The starting design is a nanobody (VHH) directed at the transcriptional regulator SlyA from Planctomycetia, possibly a single domain of that protein. All structures and outcomes described here come from computation, and none has been measured in an experiment.

Target: MSNNSISNHSASSNIGVELLKHNFQSDAGYWVHVCAHRFELHMNALLADEGISYRQMQVLAWLAMEGDQSQADLSRCMGVEPPTVVSVIDRMERDGLIERKACPDDRRKRIISPTERALPVWERIIGCAKRINQRATKGLTKSEIATLRSLLERVHTNLEGD

Starting design: QVQLQESGGGLVQAGGSLRLSCAASRSLLLVDSMNWYRQPPGMQRELVATIDGDGDTTYADSVKGRFTISRDRARNTVYLQMNSLKPEDTGVYYCNARLGFFLLGPIRNYWGQGTQVTVSS

Structure prediction before any mutation:
């Protein structure tokens, strides 16, 4: 029997804290991640005030980026399981935001496309994004914002690829 | 599903002009930027001009004042007007569309096949 169950619990707790120690605050990547998390939290709150779910925003955004696409394509793009996508799509269809069409090349395949009712919802989503970006850059000059954007684009380019 | 097709390249004498076009196969939404790159003979591809989603433009120093990028949303087309061409502008010109949306994470890059521009002295 391992000695790990009792002494390791107590000793591992203290040793684990020391072994896991590192000051990340000097790393640019730390601040990128922390800021991304805060952007997401605020965006979710703003969308909720508009009666829009985060998943509904993602569906509309992927349709805008890729064009009409299948539920399977949306599942892959969104990184979520098919039942989750089906649930979101069913709700959006009931609300008249999207419609399902038969694919001309494959009748078993359903293509998702936005309806005209999605436009006012999309405009509210864009409004939310603009508000959070304005809040996040409050007190920064136009030159500082341009520099920040440029530096982040370079970081992104360095991380592109495999 | 998005395809970009460049046109308007060719042979032109130094001092001449060309207008490159880049037609998208569909309306492009959520455009972060539309870009023209070029690849001179034996060299790496380099950014020439950018127009972002707000219509703000930027240019490589080597083409400032001579090249103008513009976008016609109704025709799903981006243009590069190239004036006062020099032999150094010779290369294959590529259209690039960069699309993204706040908090989706992934960015999509679409590239055309390229169009040859040759400037003779």
């Amino acid at each position: 029997m391992s000695n790990n169950s009792i002494s390791n619990h107590s000793a591992s707790s203290n040793i684990g804290v020391e072994l896991l120690k590192h000051n990340f605050q000097s790393d640019a990547g730390y601040w990128v991640h922390v800021c991304a998390h805060r952007f997401e939290l605020h965006m979710n709150a703003l969308l909720a005030d508009e009666g829009i779910s985060y998943r509904q925003m993602q569906v509309l955004a992927w349709l805008a980026m890729e064009g009409d696409q299948s539920q399977a394509d949306l599942s892959r793009c969104m990184g979520v399981e098919p039942p989750t996508v089906v649930s979101v799509i069913d709700r959006m269809e009931r609300d008249g935001l999207i419609e399902r069409k038969a694919c001309p090349d494959d009748r078993r395949k359903r293509i998702i496309s936005p309806t005209e009712r999605a436009l006012p919802v999309w405009e509210r989503i864009i409004g939310c994004a603009k508000r959070i970006n304005q809040r996040a850059t409050k007190g920064l000059t136009k030159s500082e914002i341009a520099t920040l954007r440029s530096l982040l684009e370079r970081v992104h380019t360095n991380l592109e690829g495999d | 599903q998005v395809q970009l097709q460049e046109s308007g390249g060719g042979l032109v004498q130094a001092g001449g002009s060309l207008r490159l076009s880049c037609a998208a196969s569909r309306s492009l939404l959520l455009v972060d930027s539309m870009n023209w790159y070029r690849q001179p003979p034996g060299m790496q591809r380099e950014l020439v001009a950018t127009i972002d989603g707000d219509g703000d433009t930027t240019y490589a120093d080597s083409v400032k004042g001579r090249f103008t990028i513009s976008r016609d949303r109704a025709r799903n087309t981006v243009y590069l007007q190239m004036n006062s061409l020099k032999p150094e502008d010779t290369g294959v010109y590529y259209c690039n569309a960069r699309l993204g949306f706040f908090l989706l994470g992934p960015i999509r890059n679409y590239w055309g096949q390229g169009t040859q521009v040759t400037v003779s002295s």

Residues are numbered sequentially along each chain, not by an antibody scheme. The nanobody lays a hydrophobic CDR3 across SlyA's helices. Its Phe101 and Leu104 meet around target Ala61, Phe102 and Leu103 lie near target Met43, and Ile107 reaches target His156. From CDR1, Leu29 and Leu30 cover target Ala64. Polar contacts converge on target Glu66, which forms a salt bridge with binder Arg108 and hydrogen bonds with binder Tyr110 and, through its backbone, Arg26. This design is the current lead until a variant betters it.

## Step 1: Met34 and Leu103

The changes are Met34→Leu/Leu103→Pro. Met34, in CDR1, makes no lasting contact with SlyA, while Leu103 rests against target Glu40 and Met43 and hydrogen-bonds through its backbone to Tyr54.

The pair is predicted to be strongly deleterious, and the variant cannot be placed reliably on the target. Proline shortens the side chain at 103 and constrains the backbone, either of which could undo leucine's contacts.

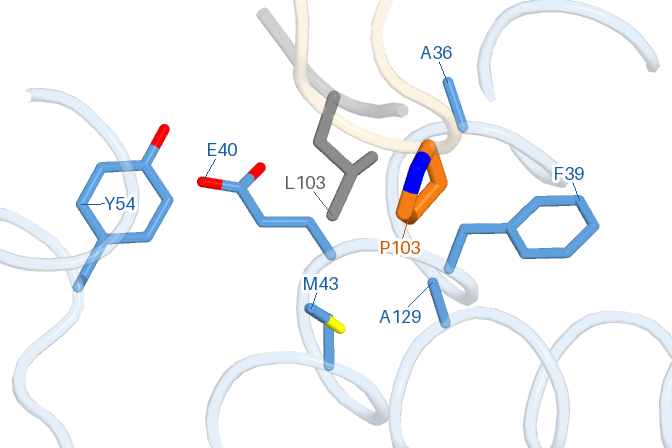
Leu103→Pro near target Glu40, Met43 and Tyr54, with the old side chain in gray, the new one in orange and target residues in blue. The close-ups each come from a single predicted structure, whose polar contacts are dashed; some don't hold up in repeat predictions, and the text doesn't count them.

## Step 2: Phe102, Leu104 and Pro106

Phe102→Trp/Leu104→Gln/Pro106→Tyr alters CDR3 alone. Phe102 lies among SlyA's Phe39, Met43, Ala129 and Ile132, Leu104 touches its Gln58, Ala61 and Trp62, and Pro106 also leans on Trp62.

By the model, this variant is much less likely to bind. No dependable arrangement emerges. Burying a polar amide at 104 may be costly, though the two enlarged side chains could also interfere.

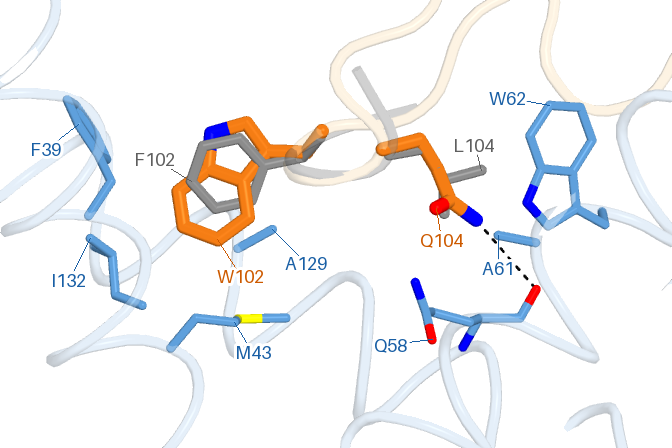
Phe102→Trp/Leu104→Gln with target Phe39, Met43, Gln58, Ala61 and Trp62.

## Step 3: Thr58 and Phe102

Thr58→Ser/Phe102→Leu combines a CDR2 position outside the interface with the ring that touches target Phe39 and Ile132.

The result is a poorer predicted binder whose position on SlyA is uncertain. Leucine may fit these neighbours less well while the rest of the loop stays unchanged, but its effect is not separated from the serine's.

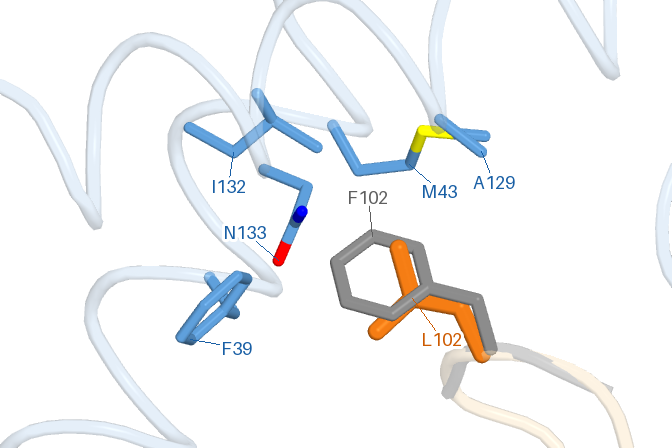
Phe102→Leu beside target Phe39, Met43, Ala129 and Ile132.

## Step 4: Leu30, Phe101 and Leu104

Next comes Leu30→Asn/Phe101→Leu/Leu104→Val. Leu30 contacts SlyA's Ala64, Met65 and Trp122, Phe101 nestles against its Met57, Ala61, Trp122 and Ile125, and Leu104 borders the same Ala61.

The model finds the combination severely deleterious and gives no trustworthy complex. Each change withdraws hydrophobic surface from one continuous patch, so the losses may compound.

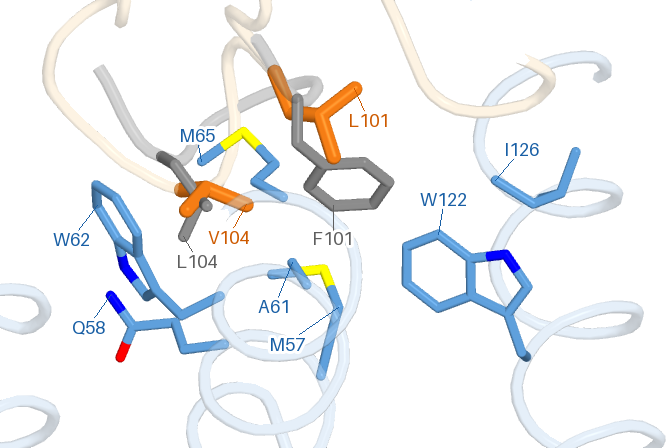
Phe101→Leu/Leu104→Val among target Met57, Ala61, Trp62 and Trp122.

## Step 5: Phe101 and Tyr110

In Phe101→Leu/Tyr110→Glu, the ring beside target Trp122 is replaced along with the tyrosine that hydrogen-bonds to target Glu66.

Binding is predicted to be far less likely, and the docking is unresolved. Leucine probably leaves space unfilled, while glutamate would bring a negative charge close to another.

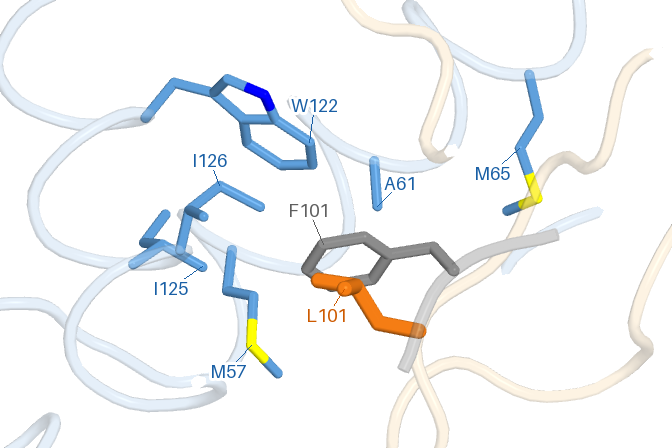
Phe101→Leu with target Met57, Ala61, Trp122 and Ile125.

## Step 6: Leu30, Thr57 and Phe102

This step makes Leu30→Ile/Thr57→Ile/Phe102→Trp. Leu30 and Phe102 occupy hydrophobic sites, by target Met65 and Phe39 respectively, whereas Thr57 in CDR2 does not engage SlyA.

The changes are predicted to be deleterious, with no clear binding mode. Both contact residues remain hydrophobic, suggesting a problem of shape: isoleucine branches nearer the backbone, and tryptophan needs more room.

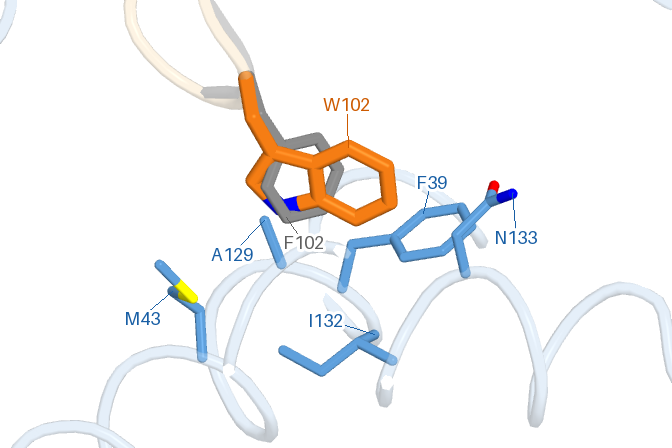
Phe102→Trp near target Phe39, Met43, Ala129 and Ile132.

## Step 7: Arg98 and Phe101

Arg98→His/Phe101→Met changes a CDR3 arginine with no persistent partner on SlyA, and the ring set between target Met57 and Trp122.

A much poorer predicted binder results, and the model cannot settle its orientation. Flexible methionine may be a weak substitute for a flat, rigid ring, although histidine could contribute to the loss.

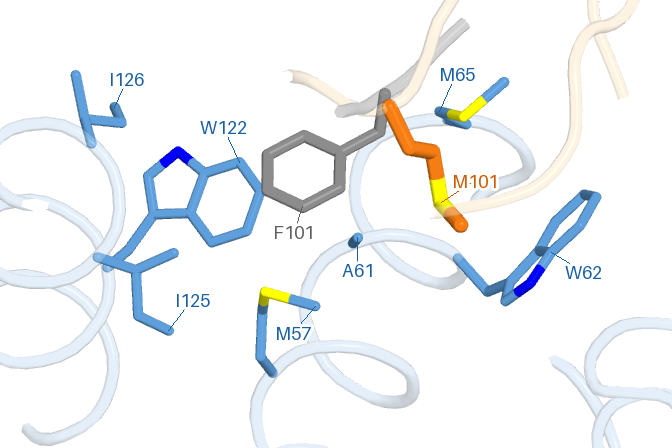
Phe101→Met among target Met57, Ala61, Trp122 and Ile125.

## Step 8: Leu30 and Leu104

Leu30→Ala/Leu104→Phe shrinks the side chain touching target Ala64, Met65 and Trp122, and enlarges the one touching target Gln58, Ala61 and Trp62.

The model rates this variant less likely to bind and leaves its contacts undefined. Alanine may fall short of the surface, or phenylalanine may crowd a site suited to leucine.

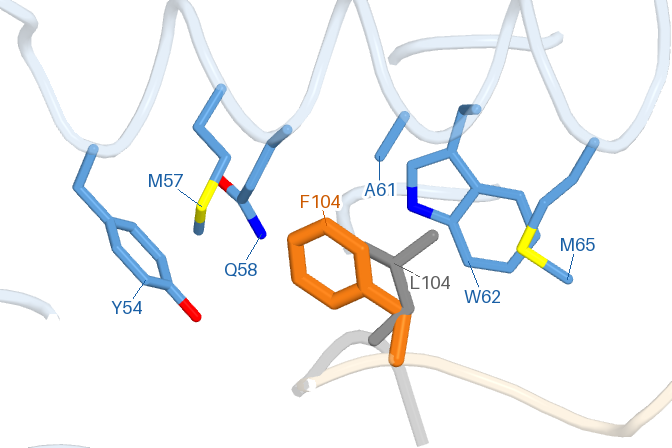
Leu104→Phe beside target Gln58, Ala61 and Trp62.

## Step 9: Leu29 and Arg98

With Leu29→Phe/Arg98→Ala, a CDR1 leucine resting on target Ala64 becomes aromatic, and the unpaired arginine is truncated.

The predicted effect is deleterious, and the complex is poorly defined. The modest contacts of the old residues do not explain why.

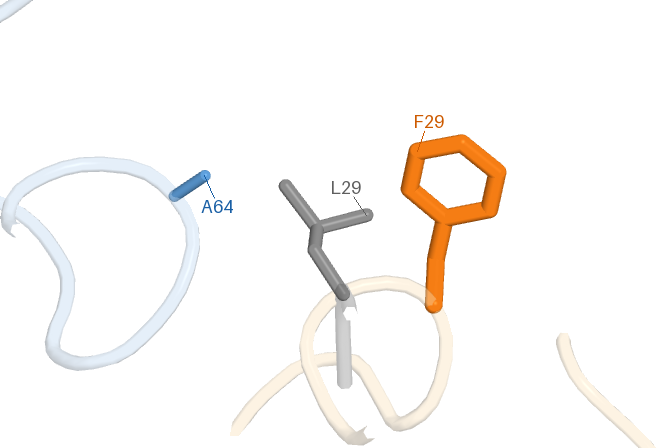
Leu29→Phe next to target Ala64.

## Step 10: Leu29, Leu30 and Phe101

Leu29→Met/Leu30→Ser/Phe101→Tyr replaces both leucines over target Ala64 and adds a hydroxyl to the ring that meets target Ala61 and Ile125.

This is a far poorer predicted binder, lacking a credible placement. Hydroxyls at 30 and 101 would face largely nonpolar surroundings, perhaps shedding water without gaining hydrogen bonds.

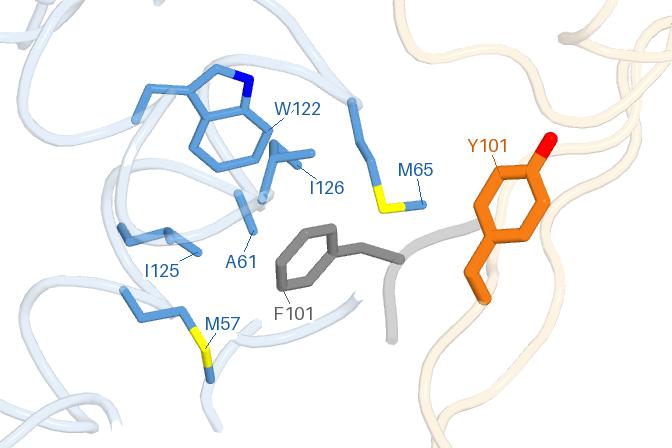
Phe101→Tyr, overlaid on the earlier design's pose, with target Met57, Ala61, Trp122 and Ile125.

## Step 11: Asp52, Phe102 and Leu103

The changes are Asp52→Leu/Phe102→Leu/Leu103→Pro. Asp52, in CDR2, has no regular contact with SlyA, and the other two share target Met43.

They are predicted to be highly deleterious, again leaving the binding mode in doubt. Reducing both neighbouring side chains may uncover the surface around target Met43, and proline may distort the loop.

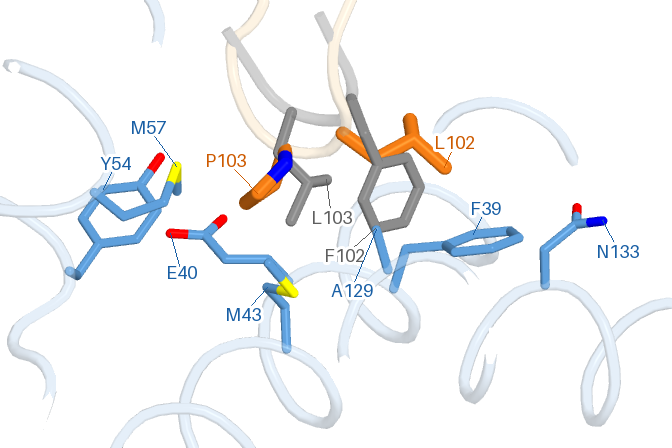
Phe102→Leu/Leu103→Pro near target Phe39, Glu40, Met43 and Tyr54.

## Step 12: Asp52 and Pro106

Asp52→Thr/Pro106→Met removes a charge outside the interface and replaces the proline lying against target Trp62.

The pair is predicted to be beneficial, and both changes are carried forward in the current lead. Thr52 stays clear of SlyA, and Met106 keeps the Trp62 contact. Methionine may mould itself to the indole ring or free the backbone, but the contacts do not show which change helps. Nearby, Leu103 now touches target Phe39 and Met43, without its hydrogen bond to Tyr54.

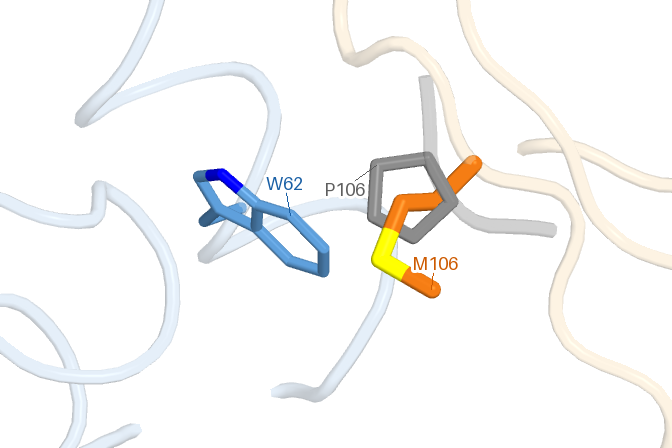
Pro106→Met against target Trp62.

## Step 13: Gly100, Phe102 and Leu103

Gly100→Leu/Phe102→Tyr/Leu103→Phe adds bulk along CDR3. In the current lead, Gly100 only grazes target Met65, Phe102 contacts target Phe39, Ala129 and Ile132, and Leu103 sits beside Phe39 and Met43.

The variant is much less likely to bind, by the model, and finds no convincing fit. Adjacent rings may compete for space near target Phe39, or the loop may need glycine's flexibility.

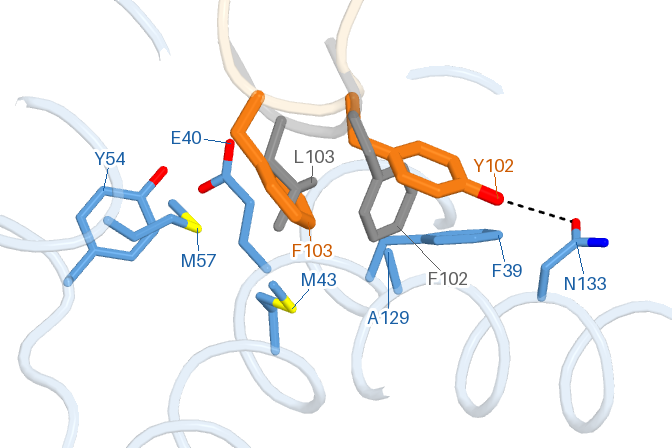
Phe102→Tyr/Leu103→Phe with target Phe39, Met43, Met57 and Ala129.

## Step 14: Met34, Phe102 and Leu103

Met34→Leu/Phe102→Pro/Leu103→Phe joins a noncontacting CDR1 position to the two residues that share target Phe39.

The result is a far better predicted binder, and it becomes the current lead with all three changes. Neither Leu34 nor Pro102 holds a contact with SlyA. Phe103, however, spans target Phe39, Met43, Tyr54 and Met57, and its backbone hydrogen-bonds to Gln58.

Proline may shape the turn and leave room for that ring to settle among aromatic and methionine side chains. Since Leu34 and Phe103 each appeared earlier in a much poorer predicted binder, context evidently matters, and the credit belongs to the combination.

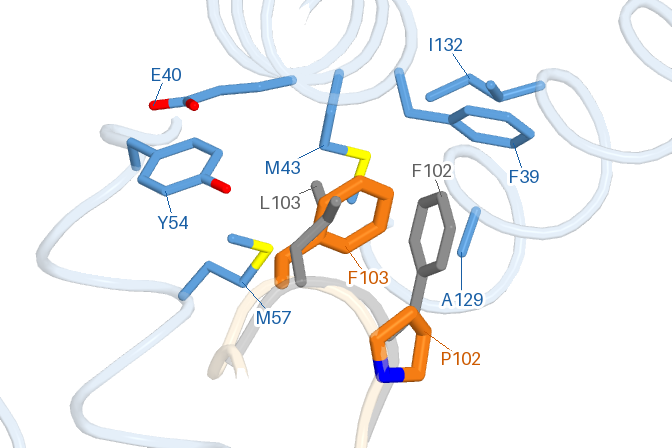
Phe102→Pro/Leu103→Phe among target Phe39, Met43, Tyr54 and Met57.

## Step 15: Leu30, Phe101 and Phe103

Leu30→Trp/Phe101→Met/Phe103→Tyr changes the two residues touching target Trp122 and the ring lodged by target Phe39 and Met57.

The model judges this strongly deleterious, and the contacts cannot be assigned with confidence. Tryptophan may be too large, methionine again sacrifices the ring at 101, and tyrosine's hydroxyl may lack room or a partner.

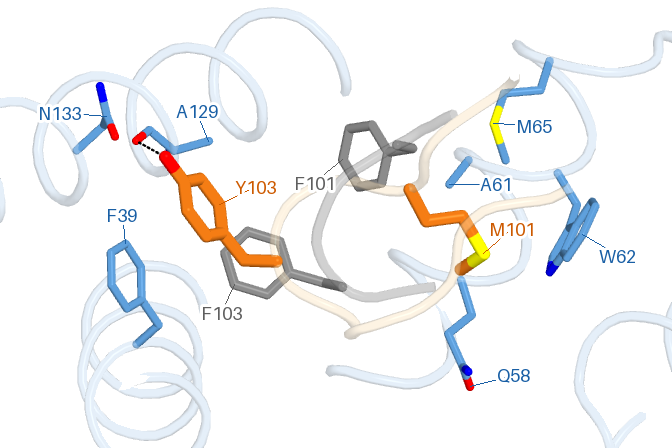
Phe101→Met/Phe103→Tyr with target Phe39, Gln58, Ala61 and Trp62.

## Step 16: Pro102, Phe103 and Met106

Pro102→Phe/Phe103→Pro/Met106→Pro swaps the noncontacting proline with the ring that reaches target Met43 and Tyr54, and restores proline beside target Trp62.

Predicted binding is far poorer, with no well-defined complex. The order of ring and proline probably matters, as every variant with proline at 103 fares badly, though none tests it alone.

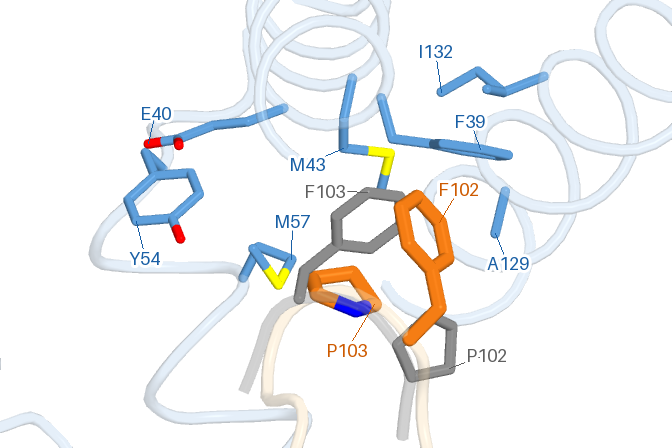
Pro102→Phe/Phe103→Pro near target Phe39, Met43, Tyr54 and Met57.

## The resulting design

The best design overall is that of step 14, carrying Met34→Leu/Asp52→Thr/Phe102→Pro/Leu103→Phe/Pro106→Met. It is a far better predicted binder than the start, and its interface is modelled with confidence. Two unchanged binder residues gain partners: Gln1 makes a backbone-to-backbone hydrogen bond with target Glu66, and Arg98 forms a salt bridge with target Glu160.

Final design: QVQLQESGGGLVQAGGSLRLSCAASRSLLLVDSLNWYRQPPGMQRELVATITGDGDTTYADSVKGRFTISRDRARNTVYLQMNSLKPEDTGVYYCNARLGFPFLGMIRNYWGQGTQVTVSS

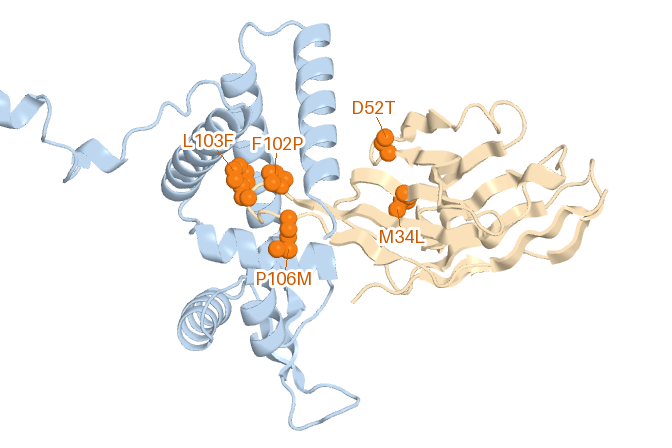
The whole final complex, with SlyA in pale blue, the nanobody in pale orange and side chains that differ from the start as orange spheres.

## What SlyA asks of a binder

The predictions favor closely fitted hydrophobic side chains, led by two phenylalanines in CDR3. Binder Phe101 covers target Met57, Ala61 and Trp122, and every variant replacing it fares much worse. Binder Phe103 occupies the site formed by target Phe39, Met43, Tyr54 and Met57, and is favored with proline before it at 102. Around these, the model prefers leucines at binder positions 29, 30 and 104, over target Ala64, Met65 and Ala61, and methionine at 106 against target Trp62.

At the rim, the modelled complex pairs SlyA's acidic residues with positive charges and hydrogen-bond donors: binder Arg26, Arg108 and Tyr110 at Glu66, and Arg98 at Glu160.

The predictions argue against polar groups in the hydrophobic patch, a large change of size at 30 or 104, proline at 103, crowding along 100 to 103, and an acid facing target Glu66. Because every step makes several changes together, these preferences are inferred from combinations and are not established for single residues.